The target was a PAS fold-3 domain-containing protein from Rhizobiaceae: MDDPALSGRETMKTDDALALLAAFVGRNDCPACSPVIEVLCSLPLSGVWKSELASGLLFWSPAVFDIYGFEQAEGPINFSRGMGSYHPEDREPLFEVIDRATRDRHGFSFNLRIKPGHATDDDDGWIFIRTEARFHVNEQGLDEIYGSVGISGSDERFIRTA

The starting binder was a 117-residue nanobody: QVQLVESGGGLVQAGDSLRLSCAASGRTYLIDAMGWFRQAPGKERERVASIDTLDGTTDYADSVKGRFTISRDNAKRTLYLQMNTLKPEDTAVYYCAALDFEGNLYWGQGTQVTVSS

Numbering runs sequentially along each chain, not by an antibody scheme. The site combined a largely nonpolar helical surface on the target (L53, F79, M83, F95, I98), charged residues nearby (R91, E92, D99) and a loop from P76 to N78. All structures and binding effects here are computed estimates that experiments would have to confirm. Each candidate was made from, and compared with, the best design so far, called the reference.

## Candidate 1: L30F

The predicted effect of L30F, in CDR1, was weaker binding. Leucine had rested against target F95, and phenylalanine also reached F79 and M83. However, binder L54 lost its backbone hydrogen bond to target N78, and binder R72 its bond to the target S55 backbone. The larger ring may have nudged the nanobody out of position.

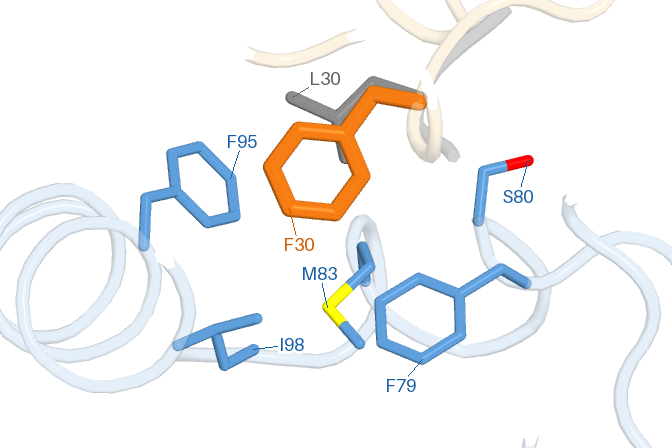
L30F beside target F79, M83 and F95, with the old side chain gray, the new one orange and target residues blue. Throughout, dashed lines are the polar contacts of just the one model drawn; the text goes by what most predictions agree on, which may be fewer bonds.

## Candidate 2: R27S

Once R27S was in CDR1, predicted affinity was far lower. Arginine had formed salt bridges with target E92 and D99 and lain against F95. Serine has neither the charge nor the reach for that role, and the variant could not be placed reliably on the target.

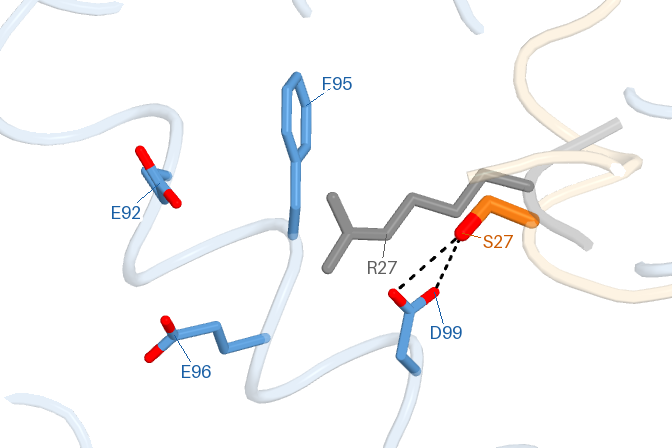
R27S with target E92, F95, E96 and D99.

## Candidate 3: Y29L

Y29L, also in CDR1, made the nanobody bind worse in the prediction. Tyrosine had fitted against target L53, F79 and I98 and hydrogen-bonded to D99; leucine kept only L53 and F79. Binder R27 also lost its salt bridge to target D99, and binder L54 and R72 lost their hydrogen bonds. A smaller, purely nonpolar residue seemed to loosen the wider interface.

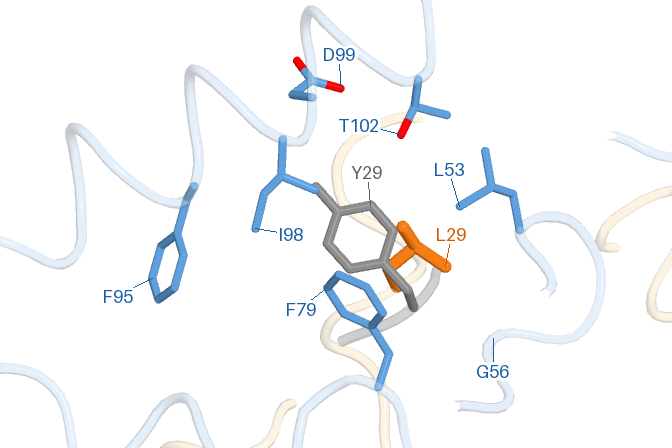
Y29L with target L53, F79, I98 and D99.

## Candidate 4: F101R

Comparing F101R, in CDR3, with the reference, the predicted advantage went to the variant. Phenylalanine had touched target S80, M83, G84, R91 and F95, whereas arginine lay against S80 and R81. Binder T53 and L54 also lost their hydrogen bonds to target N78. These contacts did not explain the gain, though a flexible, polar side chain may suit a partly exposed position. F101R was carried forward.

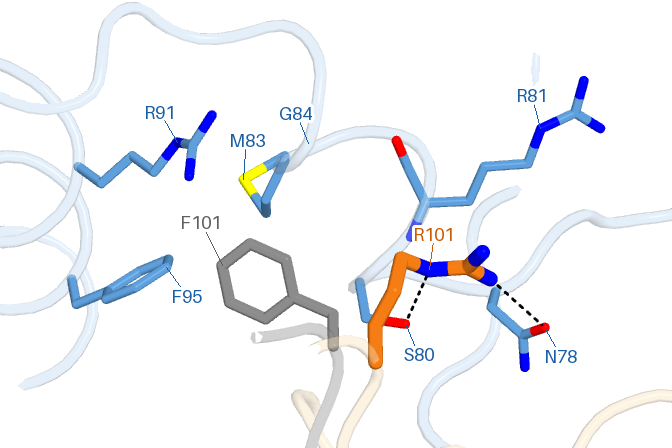
F101R with target S80, R81, M83, R91 and F95.

## Candidate 5: Y29R

With Y29R, the nanobody ranked far below the reference in predicted binding, and no dependable pose emerged. Arginine could in principle pair with target D99, but replacing the tyrosine ring probably put a charge among the nonpolar L53, F79 and I98, where shedding water would be costly.

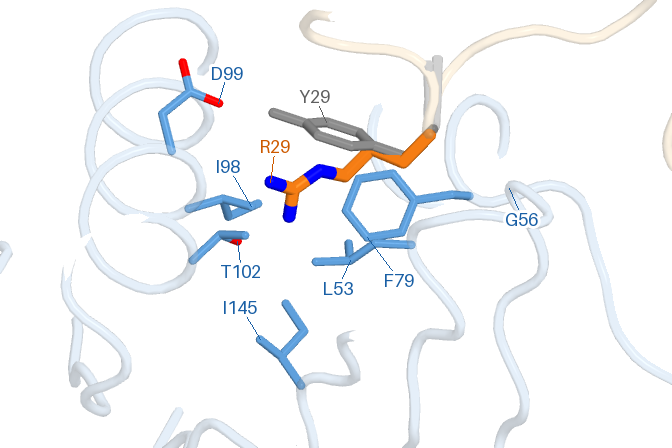
Y29R, laid onto the earlier design's pose, with target L53, F79, I98 and D99.

## Candidate 6: R27G

The computed effect of R27G was a large drop in binding. Glycine removed the side chain that had bridged target E92 and D99, and the pose again became uncertain. Together with the serine result, this suggested that the arginine anchored CDR1.

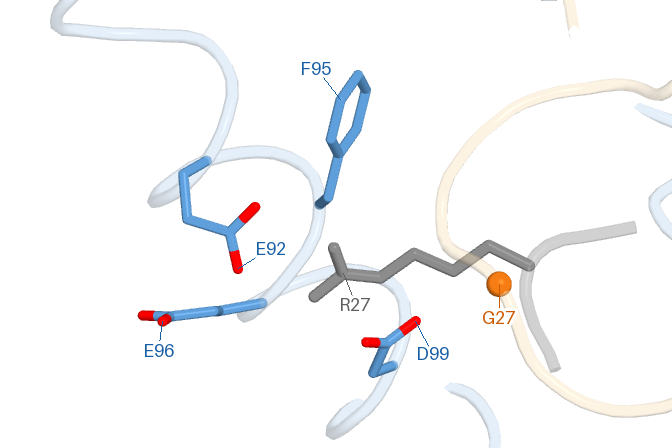
R27G, laid onto the earlier design's pose, with target E92, F95 and D99.

## Candidate 7: Y29F

With Y29F in place, expected affinity fell sharply. The ring still met target L53, F79 and I98, but without the hydroxyl there was no hydrogen bond to D99. This small chemical difference pointed to that bond as an important part of tyrosine's contribution.

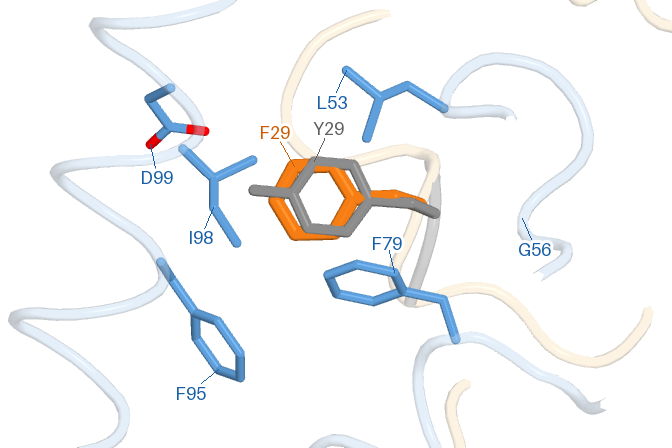
Y29F with target L53, F79, I98 and D99.

## Candidate 8: L54A

L54A, in CDR2, made modelled binding much worse. Leucine had covered target P76 and I77, which alanine no longer reached. Hydrogen bonds to target N78 appeared from the alanine backbone and from binder D32 and T53, but apparently could not replace the nonpolar packing.

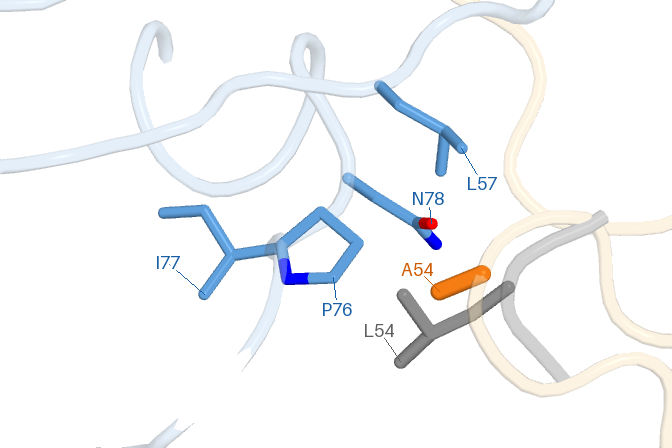
L54A with target P76, I77 and N78.

## Candidate 9: L54Q

Between L54Q and the reference, the prediction strongly favored the reference. Glutamine touched target I77 and N78 and hydrogen-bonded to N78, as did binder T53, but leucine's contact with target P76 was gone. Restoring length with a polar group seemed a poor answer to this hydrophobic patch.

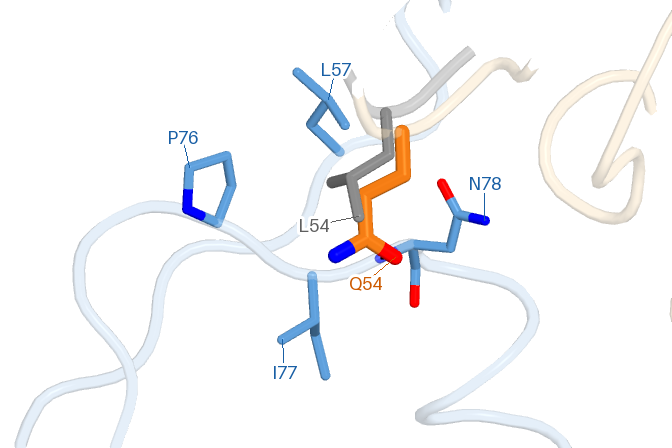
L54Q with target P76, I77 and N78.

## Candidate 10: M34L

With M34L, the nanobody ranked above the reference as a predicted binder. Neither side chain at this CDR1 position touched the target consistently, but binder T53 regained its hydrogen bond to target N78. Position 34 usually points into the nanobody's core, so leucine may have helped indirectly by settling the loops. M34L joined F101R in the reference.

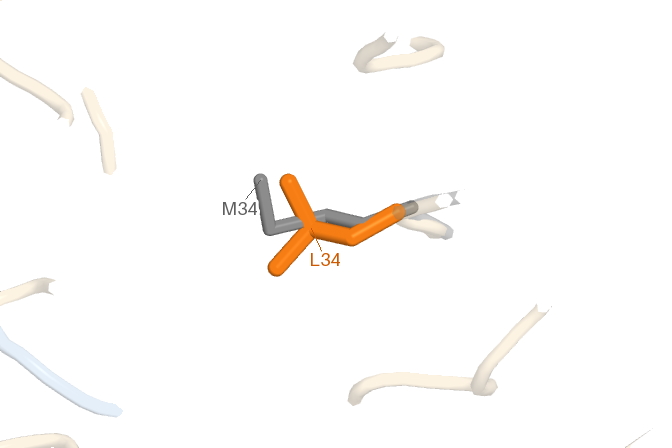
M34L, with no target residue close enough to be drawn.

## Candidate 11: T57S

The effect of T57S, in CDR2, was predicted binding comparable to the reference. Neither threonine nor serine had lasting contact with the target, so removing a methyl group probably mattered little. The change was not kept.

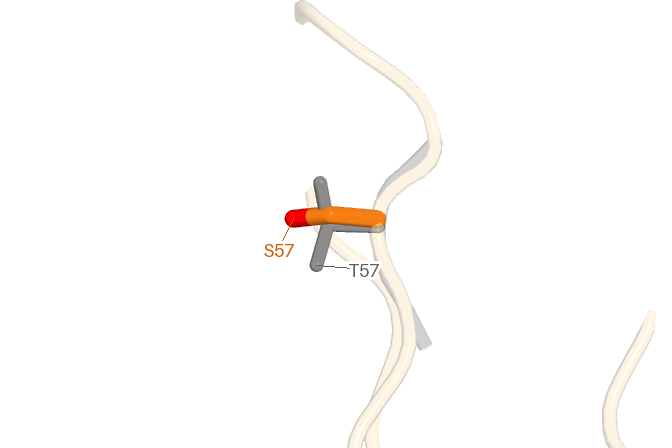
T57S, with no target residue within drawing range.

## Candidate 12: T28I

Once T28I was in CDR1, computed affinity was higher. Threonine had only grazed target L53, while isoleucine packed against target A54. A larger, nonpolar side chain plausibly made better use of the neighboring alanine's methyl group. T28I was kept alongside F101R and M34L.

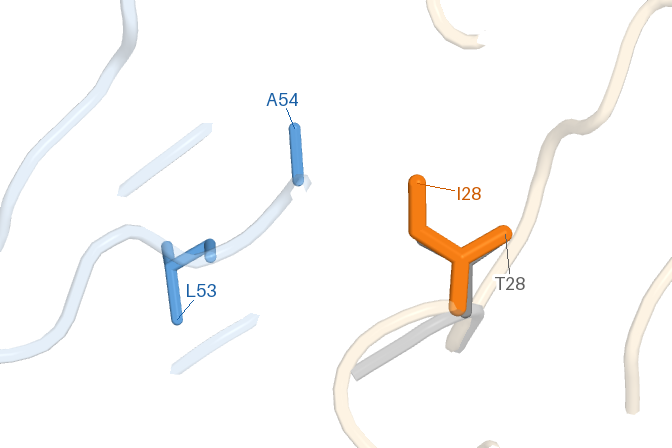
T28I with target L53 and A54.

## Candidate 13: L54S

L54S was predicted to make the nanobody bind far worse. Leucine in this reference lay against target P76, I77 and N78; serine merely brushed target L57 and N78. Binder L30 also lost contact with target S80. Like alanine and glutamine, serine apparently lacked the nonpolar bulk to cover the loop.

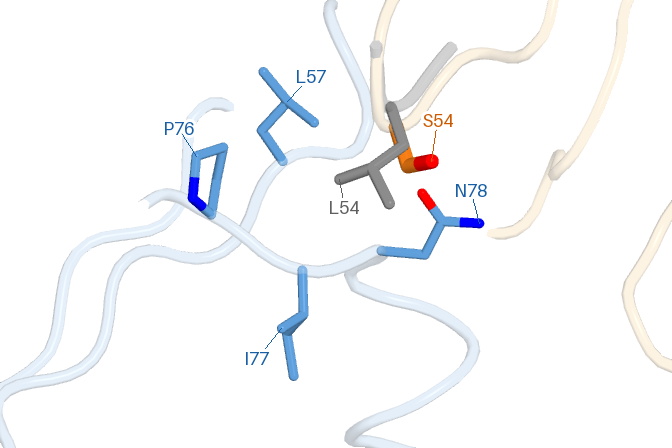
L54S with target L57, P76, I77 and N78.

## Candidate 14: N104K

N104K, in CDR3, roughly tied with the reference in predicted binding. Neither asparagine nor lysine engaged the target steadily, so the added charge had no evident partner. Binder L30 lost contact with target S80 at no apparent cost. The reference stayed as it was.

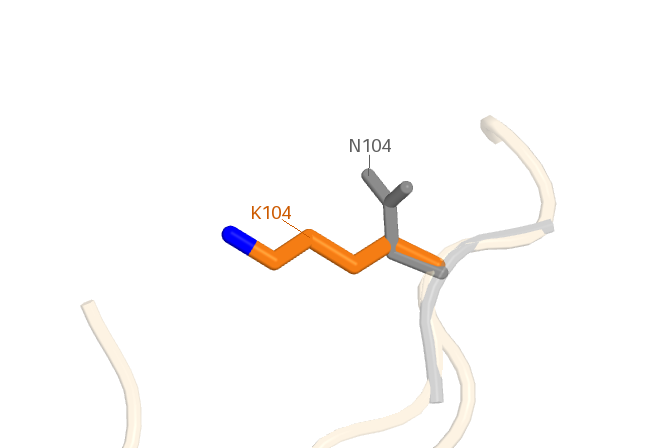
N104K, with no target residue near enough to be shown.

## Candidate 15: Y29F

With Y29F, now tried on the reference carrying M34L and T28I as well as F101R, the nanobody ranked lower in predicted binding. The ring again kept target L53, F79 and I98 but lost the hydrogen bond to D99, and binder L30 slipped off target S80. The penalty was milder than before, yet the hydroxyl seemed to matter in both backgrounds.

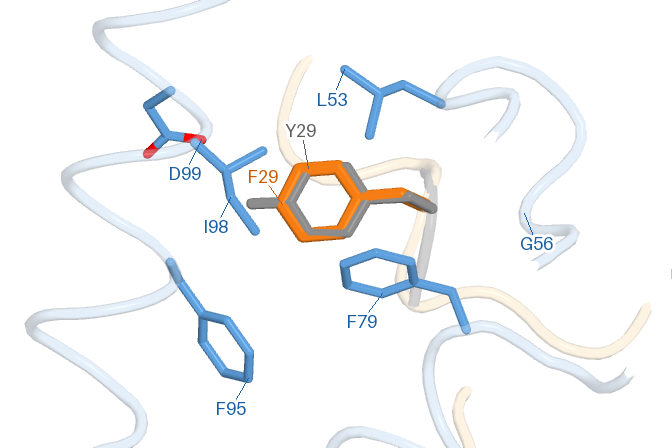
Y29F with target L53, F79, F95, I98 and D99.

## The resulting design and what the target favors

The best design combined T28I, M34L and F101R. It had a confidently modelled interface and was predicted to bind far better than the start: QVQLVESGGGLVQAGDSLRLSCAASGRIYLIDALGWFRQAPGKERERVASIDTLDGTTDYADSVKGRFTISRDNAKRTLYLQMNTLKPEDTAVYYCAALDREGNLYWGQGTQVTVSS

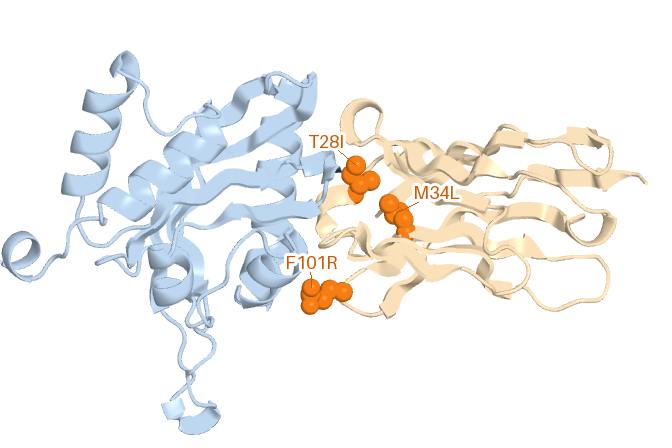
The whole final complex, target pale blue and binder pale orange, with the side chains that differ from the start as orange spheres.

The predictions favored an interface carried by binder positions 27, 29 and 54. Position 27 called for a long, positive side chain, arginine, reaching target E92 and D99. Position 29 called for tyrosine, with its ring against target L53, F79 and I98 and its hydroxyl on D99. Position 54 called for hydrophobic bulk, supplied by leucine, over target P76 and I77.

Around these, the predictions preferred isoleucine at binder position 28 against target A54, leucine at 30 and 34, and arginine at 101, which in the final model lay against target R81 and hydrogen-bonded to S80. Binder D32, T53, R72, N74 and R77 added contacts but were never varied, while positions 57 and 104 tolerated the changes tried.

The predictions argued against shortening binder R27, losing the ring or hydroxyl of Y29, making L54 small or polar, and enlarging L30 to phenylalanine. Extra contacts alone were a poor guide: designs fared better when the charged anchor, the tyrosine and the nonpolar cover on the target loop all stayed in place.